User: What surface of the target does this antibody Fv cover?

Expert: It covers a helical patch and a neighboring loop on a P27 family phage terminase small subunit from Bacillaceae, where glutamates lie beside nonpolar side chains. Structures and binding effects here are all computed, and only experiments could confirm them.

User: Here are the sequences, numbered sequentially along each chain rather than by an antibody scheme.

Target: MRVSDINKLRQELLKEYENDALKRAYVERYISFLKIDKKCDTDINKNGTMIWIVNGSQRFAKTNPAVTTKLEIAKKLERLEHLIGIAAEPEAPPPKEEKKNKRKSSLI

Starting design: VH: QVQLQQPGAELVKPGASVKLSCKASGYDFTSKYMNWVKQRPGQGLEWIGNVHPSSGDTNYNEKFKNKATLTVDTSSSTAYMQLSSLTSDDSAFYYCVRAKLGVFDYWGQGTLVTVSA VL: EIVMTQAAPSVPVTPGESVSISCRSSKSLLFYRSASFLNWFLQRPGQSPQLLIYRASSRASGVPDRFSGSGSETAFTLRTSRVEAEDVGVYYCMQTFESPYTFGSGTKLELK

Predicted structure:
């Protein structure tokens, strides 16, 4: 997702909340986190998901900090999507089909 | 209690114009887009366009941009759609529908427009 | 513009049966990795449409829990369990991902 797409999204969401300062603040925070997430994608594309740390004659792999940052903000993005009303609810699990003494009542 | 009140019917002559009303109550009229939808009798649904009541900004389906004009009066919480140069193809139900973030959650009962000589 | 396809124009049902209605879009309706902007409506005879499902899977207020929606991006399904007489009517899907918003052609649920 390009930064221009993120800026367009910001404008669209703010149009929905012209007179709601709290929701507009949530939108701005959501946009800020999306931009951070995009910078993390750029870093990962350049440097990979693992980086090597050299300590004397030995090398160790560790997780790219950009990956860690994406994981930390993922829940915040999900919460903000819910607060600004663009989240989907999870699909309900299909009801278990009962044995022969239970009804079959839904197409799952 | 949310209501979108529309007149039940309008009988109009070809070539004339009609202005359809949609009076909203039971919610903050300026907080949600008002949309208009056409349904020819026994047929499917077509989105005409919308208007944001606080700014007056409009978005039109290209198919209807020379047919419909969408306006609002915030003092009366009423949305309007004017249909111009009426023909028999314009005979349909016209619904107003409020929406927020693409969720079309409350529909008016619709106005049946009949274009007849 | 996005074409919404409901391949079945009608589905005959027996009361108490479970049914699925399909809808496909010509373009992904997934809004910035969060939700697909797909509504489902029921239009009962002589009535205006009623919202059943929004965001592909969220049930609207007051809608019985026998209705559920699933799918993402371009393929969507409305399911209803234990069909009742009040469930008879025409089901429409609608995208609100981009202007102009567009509807499927409808699927009529009919009693056998």
């Amino acid at each position: 997702m390009r930064v221009s797409d993120i800026n367009k999204l910001r404008q669209e969401l703010l149009k929905e909340y012209e007179n709601d300062a709290l929701k507009r603040a949530y939108v701005e925070r959501y946009i800020s986190f999306l931009k951070i997430d995009k910078k993390c994608d750029t870093d990962i594309n350049k440097n990979g998901t693992m980086i090597w740390i050299v300590n004397g004659s030995q090398r160790f792999a560790k997780t790219n900090p950009a990956v860690t940052t994406k994981l930390e903000i993922a829940k915040k993005l999900e919460r903000l999507e819910h607060l600004i009303g663009i989240a989907a609810e999870p699909e309900a699990p299909p009801p278990k089909e009962e044995k022969k003494n239970k009804r079959k009542s839904s197409l799952i | 209690q949310v209501q979108l009140q529309q007149p039940g019917a309008e009988l109009v002559k070809p070539g004339a114009s009609v202005k359809l009303s949609c009076k909203a109550s039971g919610y903050d009229f300026t907080s949600k887009y008002m949309n208009w939808v056409k349904q020819r009798p026994g047929q499917g649904l077509e989105w005409i366009g919308n208007v944001h009541p606080s700014s007056g900004d409009t978005n039109y389906n290209e198919k209807f941009k020379n047919k419909a004009t969408l306006t609002v009066d915030t003092s009366s919480s009423t949305a309007y759609m004017q249909l111009s140069s009426l023909t028999s193809d314009d005979s349909a139900f016209y619904y107003c529908v409020r929406a927020k973030l693409g969720v079309f959650d409350y529909w008016g009962q619709g106005t049946l427009v009949t274009v007849s000589a | 513009e996005i074409v919404m396809t409901q391949a079945a124009p009608s589905v005959p049902v027996t009361p108490g049966e479970s049914v699925s209605i399909s809808c496909r879009s010509s373009k992904s309706l997934l809004f910035y990795r969060s939700a697909s902007f797909l509504n489902w409506f029921l239009q009962r005879p002589g009535q205006s449409p009623q919202l059943l499902i929004y965001r592909a899977s969220s049930r609207a207020s007051g809608v019985p829990d026998r209705f559920s929606g699933s799918g993402s991006e371009t393929a969507f399904t409305l399911r209803t369990s234990r069909v009742e007489a009040e469930d008879v009517g025409v089901y429409y899907c609608m995208q609100t991902f981009e202007s102009p918003y567009t509807f499927g052609s409808g699927t009529k649920l009919e009693l056998k």

The best design so far is the parent. Is a design with VH S to A at position 54 and L to F at position 101 a stronger or weaker binder than this start?

Expert: Weaker, by prediction. In the parent, VH S54 hydrogen-bonds to target E18, while VH L101 lies against target E16, Y17, G85 and I86. Alanine lacks the hydroxyl and phenylalanine may crowd that site, but no reliable pose emerges to test either idea.

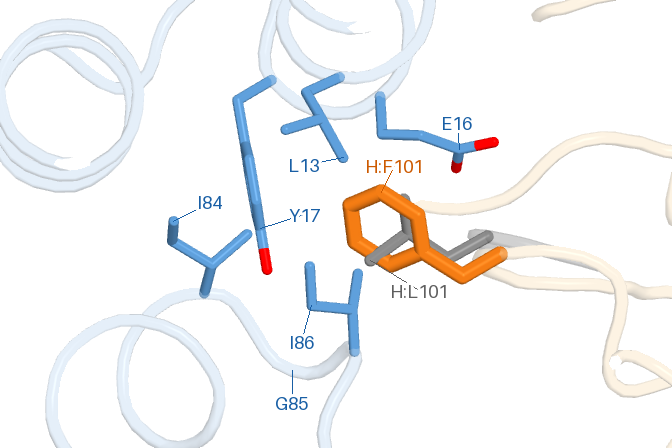
VH L to F at position 101 near target E16, Y17 and I86, with the old side chain gray, the new orange and target residues blue. In every panel, a dashed line is a polar contact in that particular model; only those that persist from model to model count as bonds in the text.

User: Which way does binding move with VH K to V at position 100, VH L to I at position 101 and VL A to W at position 35?

Expert: Sharply downward in the prediction. VH K100 normally hydrogen-bonds to the target's E16 backbone, which valine's side chain cannot do, and VL A35 rests against target A88, where tryptophan may be too large. The pose is uncertain, so these are inferences.

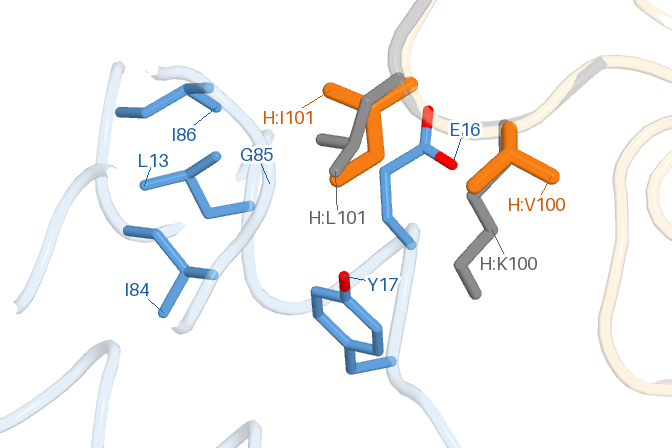
VH K to V at position 100 and L to I at position 101, laid onto the parent's pose near target E16, Y17 and I86.

User: What follows from VH S to N at position 54, VL Y to A at position 32 and VL S to D at position 57?

Expert: Predicted binding weakens. VH N54 only grazes target E18, and VL A32 keeps little of the tyrosine's contact with target M1, D5 and L9. VL D57 loses serine's hydrogen bond to the target's E89 backbone, perhaps repelled by that acidic loop.

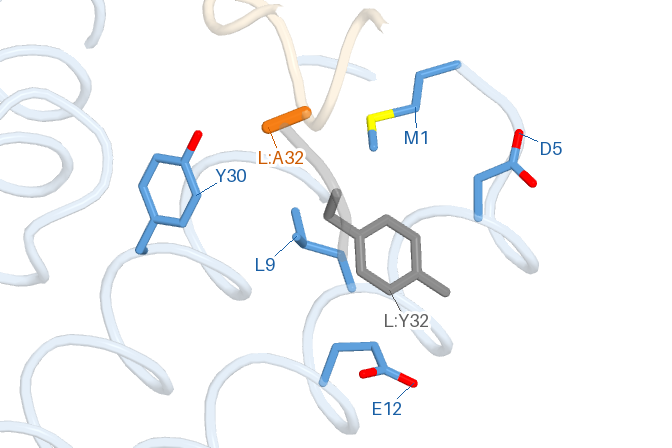
VL Y to A at position 32 near target M1, D5 and L9.

User: Stronger or weaker with VL F to L at position 31 and S to E at position 99?

Expert: Stronger, as modelled, so this becomes the parent. VL L31 keeps target L9 but releases I86, and VL position 99 makes no lasting contact before or after. The binder shifts, letting VL Y32 touch target I6 and hydrogen-bond to its backbone. That may help, though neither mutation is tested alone.

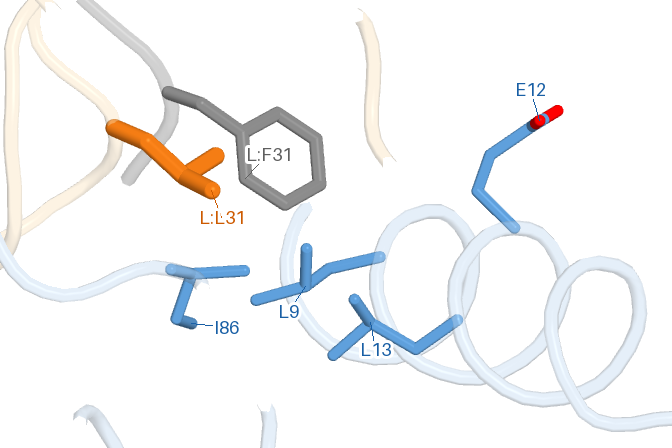
VL F to L at position 31 near target L9, L13 and I86.

User: Do VL A to G at position 35 and S to A at position 58 make a stronger or weaker binder?

Expert: A much weaker one is predicted. Glycine nearly loses contact with target A88, although VL A58 sits closer against target E89. The pose moves, breaking hydrogen bonds from VL Y32 and R55 to the target backbone. A more flexible CDR-L1 could be responsible.

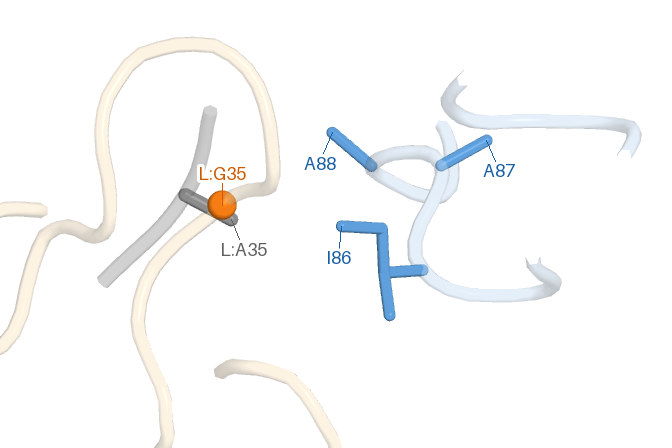
VL A to G at position 35 near target I86, A87 and A88.

User: In which direction does binding go with VH Y to R at position 33, VL A to E at position 35 and VL S to Y at position 58?

Expert: Steeply down, by computation. The mutations replace VH Y33's ring against target E16, put a charge beside target A88 and add bulk near target E89. With no dependable pose, contacts cannot identify the cause.

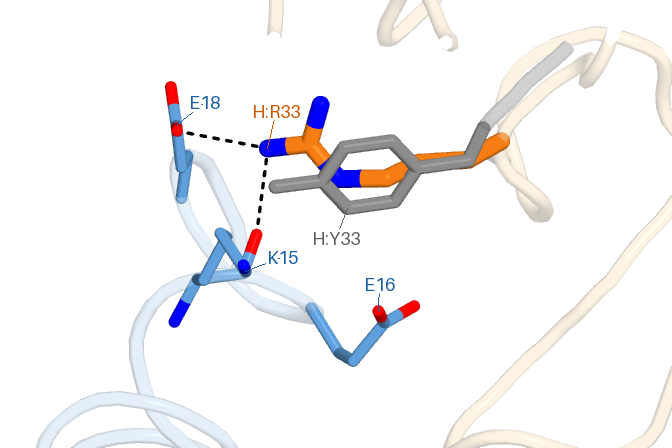
VH Y to R at position 33 near target K15, E16 and E18.

User: What is the consequence of VH L to N at position 101 and VL Y to T at position 32?

Expert: Binding is expected to become far weaker. VH L101 fills the site between target Y17 and I86, and VL Y32 spans target M1, D5, I6 and L9. Shorter-reaching or more polar replacements may cover these poorly, but the complex cannot be placed reliably.

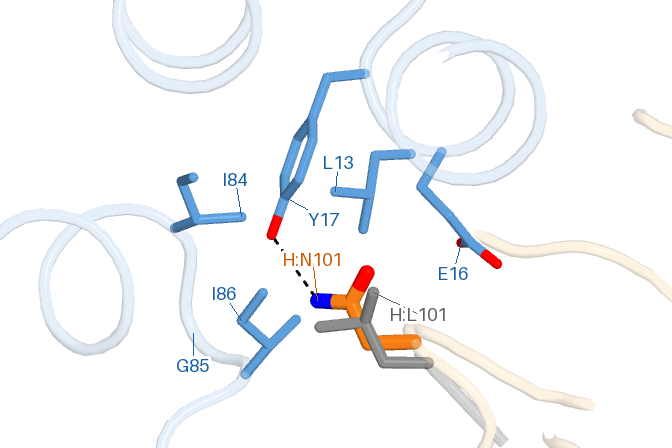
VH L to N at position 101 near target E16, Y17 and I86.

User: Which word fits VH K to W at position 100 with VL R to L at position 55, stronger or weaker?

Expert: Weaker, by a wide predicted margin. The original side chains hydrogen-bond to the target backbone, VH K100 at E16 and VL R55 at G85. Removing both positive charges near an acidic surface plausibly hurts, though the new pose is unresolved.

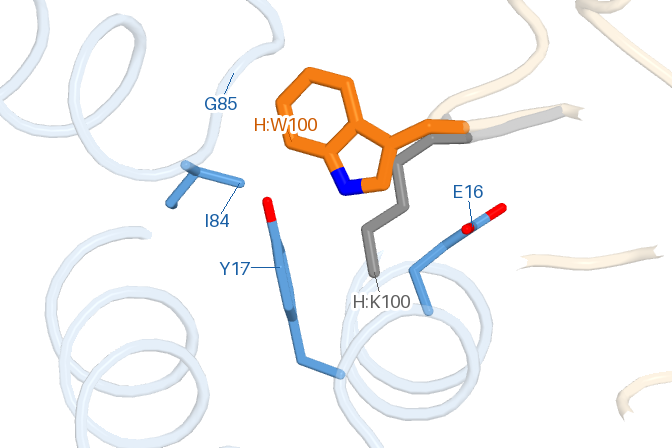
VH K to W at position 100, laid onto the parent's pose near target E16, Y17 and G85.

User: Is the design with VH K to R at position 100 and VL S to F at position 57 stronger or weaker?

Expert: Far weaker in the model, with no trustworthy pose. Arginine keeps the charge near target E16 but changes its shape, while phenylalanine removes the hydroxyl that bonds to the target's E89 backbone. Either could matter.

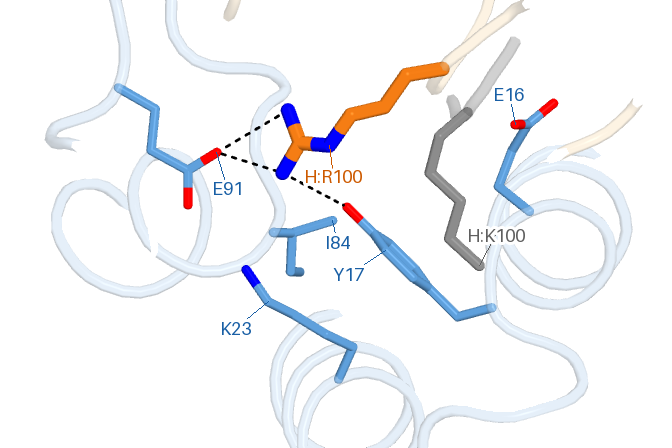
VH K to R at position 100 near target E16, Y17 and E91.

User: Does binding go up or down with VH S to L at position 31 and VL Y to N at position 32?

Expert: The prediction shows no real movement, so the parent stays. VH position 31 loses its faint contact with target E16. VL N32 trades the tyrosine's contacts around target D5 and I6 for L34, suggesting that a shifted pose can compensate for losing the ring.

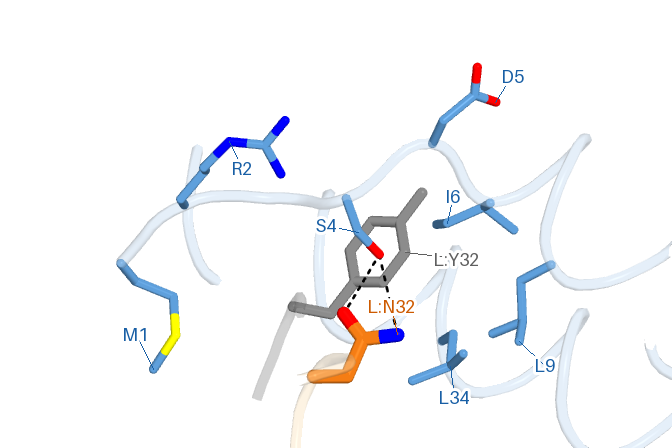
VL Y to N at position 32 near target D5, I6, L9 and L34.

User: What do VH G to F at position 102, VL Y to Q at position 32 and VL F to Y at position 37 do?

Expert: They weaken predicted binding. VH F102 reaches target L9 and E12, and VL Q32 moves to target L34, but VL Y37 loosens the contact with target I86. VH Y33 and K100 also lose their hold on target E16, which may outweigh the gains.

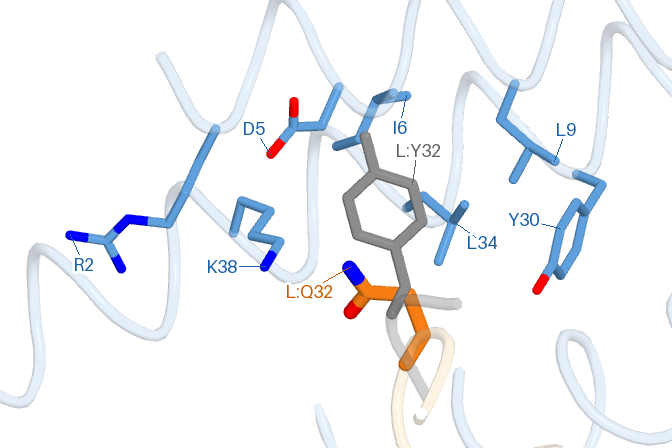
VL Y to Q at position 32 near target D5, L9 and L34.

User: Stronger or weaker for VL L to F at position 31 and A to V at position 35?

Expert: Much weaker, the prediction says. Restoring phenylalanine beside target L9 and enlarging the residue against target A88 might together crowd CDR-L1, but no convincing pose is available to show it.

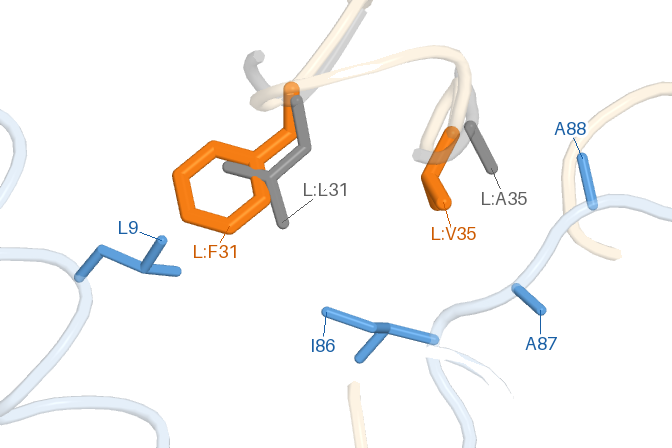
VL L to F at position 31 and A to V at position 35, laid onto the parent's pose near target L9, I86 and A88.

User: Do VH S to N at position 54 and VL L to M at position 31 give a stronger or weaker binder?

Expert: Neither; it is predicted to be about level, and the parent stays. VH position 54 loses a hydrogen bond, in this parent to target N19, while flexible VL M31 touches both target L9 and I86. The effects may offset each other.

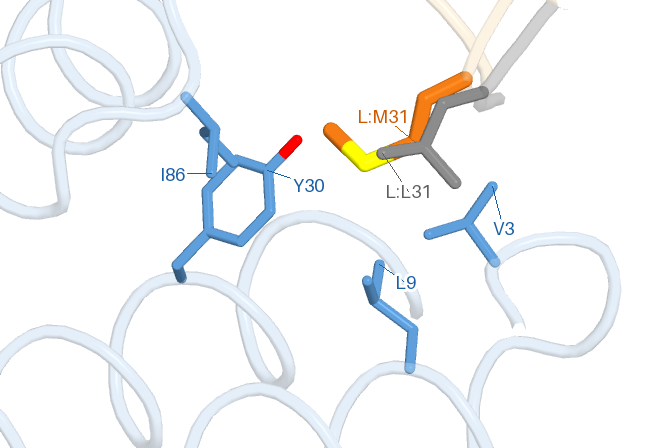
VL L to M at position 31 near target L9, Y30 and I86.

User: Which way does binding shift with VH S to R at position 55 and VL R to L at position 33?

Expert: Downward, as computed. VH R55 gains a salt bridge to target E18, and VL L33 touches target E78, but without the arginine's charge to complement that acidic helix. VH Y33, H52 and K100 lose contacts at target K15 and E16, so a new salt bridge need not mean a net gain.

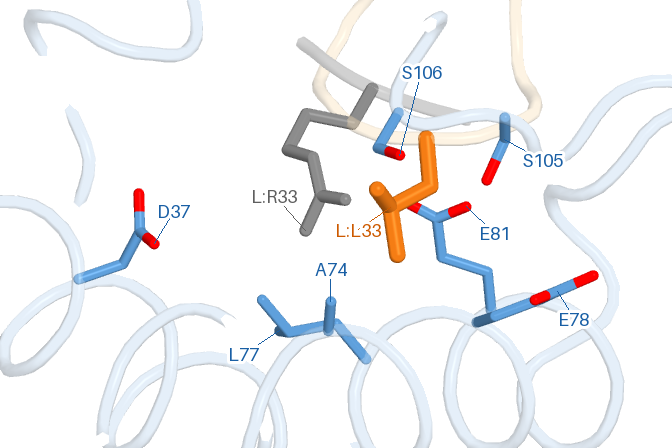
VL R to L at position 33 near target D37, E78 and E81.

User: What is the effect of VH G to R at position 102 and VL E to D at position 98?

Expert: Predicted binding becomes far stronger, making this the parent. Where glycine only brushed target E16, VH R102 forms a salt bridge with target E12. The binder resettles, pairing VH K32 with target E16 while VH K100 loses its hydrogen bond there. VL D98, replacing a residue with no stable contact, sits near like-charged target D5. Arginine therefore seems the likelier contributor, though it is not isolated.

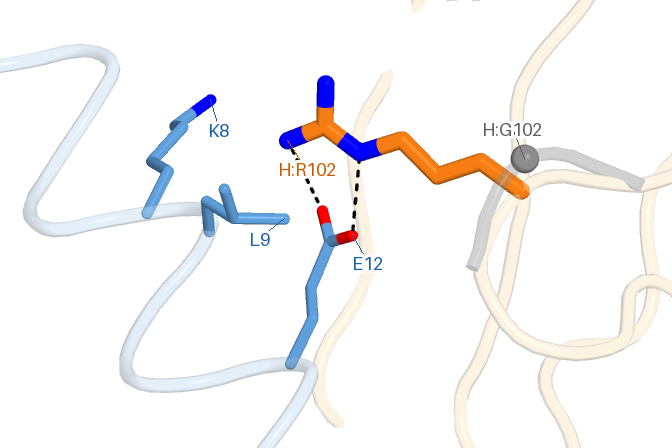
VH G to R at position 102 near target K8, L9 and E12, with the old binder laid onto the new pose.

User: Stronger or weaker with VH Y to F at position 33, H to F at position 52 and L to H at position 101?

Expert: Stronger by prediction, and all three carry forward. VH F33 gives up target K15, keeps E12 and adds E16, while VH F52 extends from target K15 to E16. VH H101 keeps leucine's contacts with target E16 and G85, adds L13 and Y17, and hydrogen-bonds to Y17 and the E16 and G85 backbones. A compact polar ring appears to suit this site, although credit is shared and VH K32 loses its salt bridge.

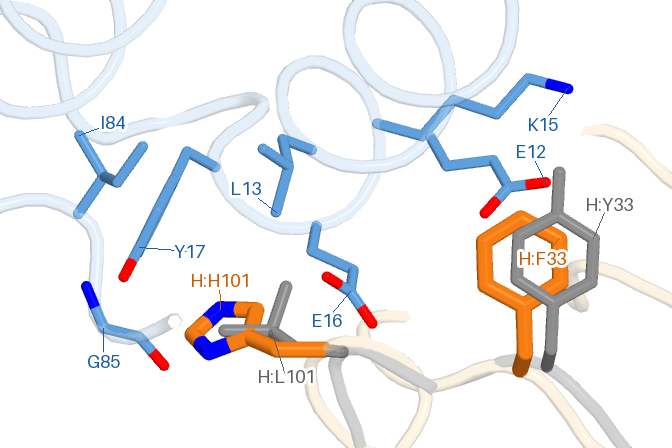
VH L to H at position 101 and Y to F at position 33 near target E12, E16, Y17 and G85.

User: Is a design with VH A to S at position 99 and VL A to V at position 35 stronger or weaker?

Expert: Neither; it is modelled as roughly equal, so the parent stays. VH position 99 still only skims target E16. VL V35 adds target A87 to I86, but VH H101 and R102 lose some packing. Valine is tolerated here, so its earlier showing probably depends on the accompanying mutation or the pose.

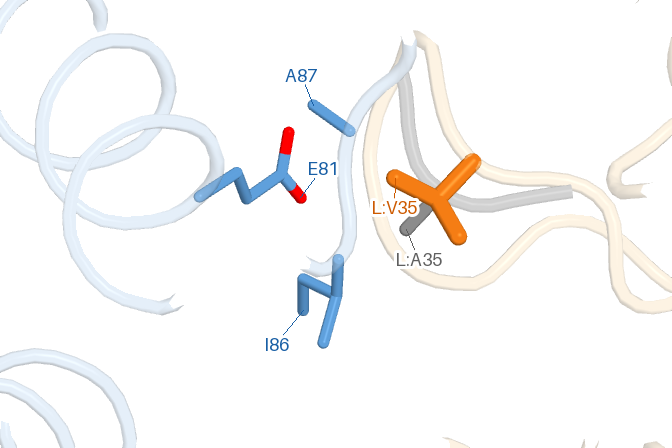
VL A to V at position 35 near target E81, I86 and A87.

User: Which design is best overall?

Expert: The current parent, predicted to bind far more strongly than the start. It carries VH F33, F52, H101 and R102, with VL L31, D98 and E99.

Final design: VH: QVQLQQPGAELVKPGASVKLSCKASGYDFTSKFMNWVKQRPGQGLEWIGNVFPSSGDTNYNEKFKNKATLTVDTSSSTAYMQLSSLTSDDSAFYYCVRAKHRVFDYWGQGTLVTVSA VL: EIVMTQAAPSVPVTPGESVSISCRSSKSLLLYRSASFLNWFLQRPGQSPQLLIYRASSRASGVPDRFSGSGSETAFTLRTSRVEAEDVGVYYCMQTFDEPYTFGSGTKLELK

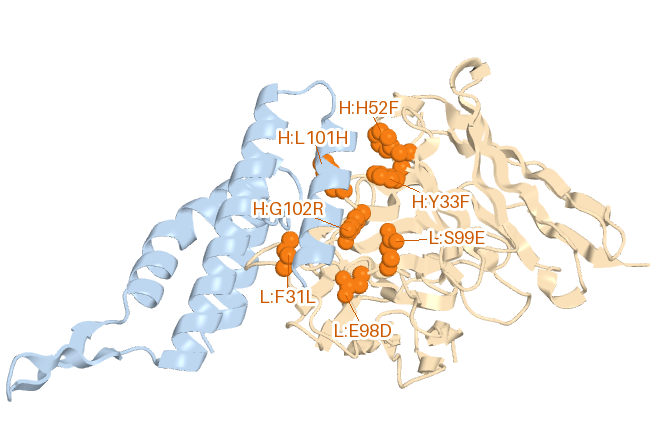
The final complex, with the target pale blue, the binder pale orange and side chains that differ from the start as orange spheres.

User: What does this target want from a binder?

Expert: The predictions favor matched charges around a snug center. In VH, that means arginine at 102 for target E12, histidine at 101 between target L13, Y17 and G85, and aromatic rings at 33 and 52 against target E12, K15 and E16. VL R33 and R59 pair with target E78 and E91, while VH D57 and VL E99 meet target K15 and K8.

They also favor leucine or perhaps methionine at VL 31, a small nonpolar residue at VL 35 beside target I86, and hydrogen bonds from VL S34, R55 and S58 to the target's I86 to E89 loop.

They argue against replacing VH K100 or VL S57, removing the VL arginines at 33 and 55, or putting glycine, glutamate or tryptophan at VL 35. Each warning comes from combined mutations, so none is established for a single residue.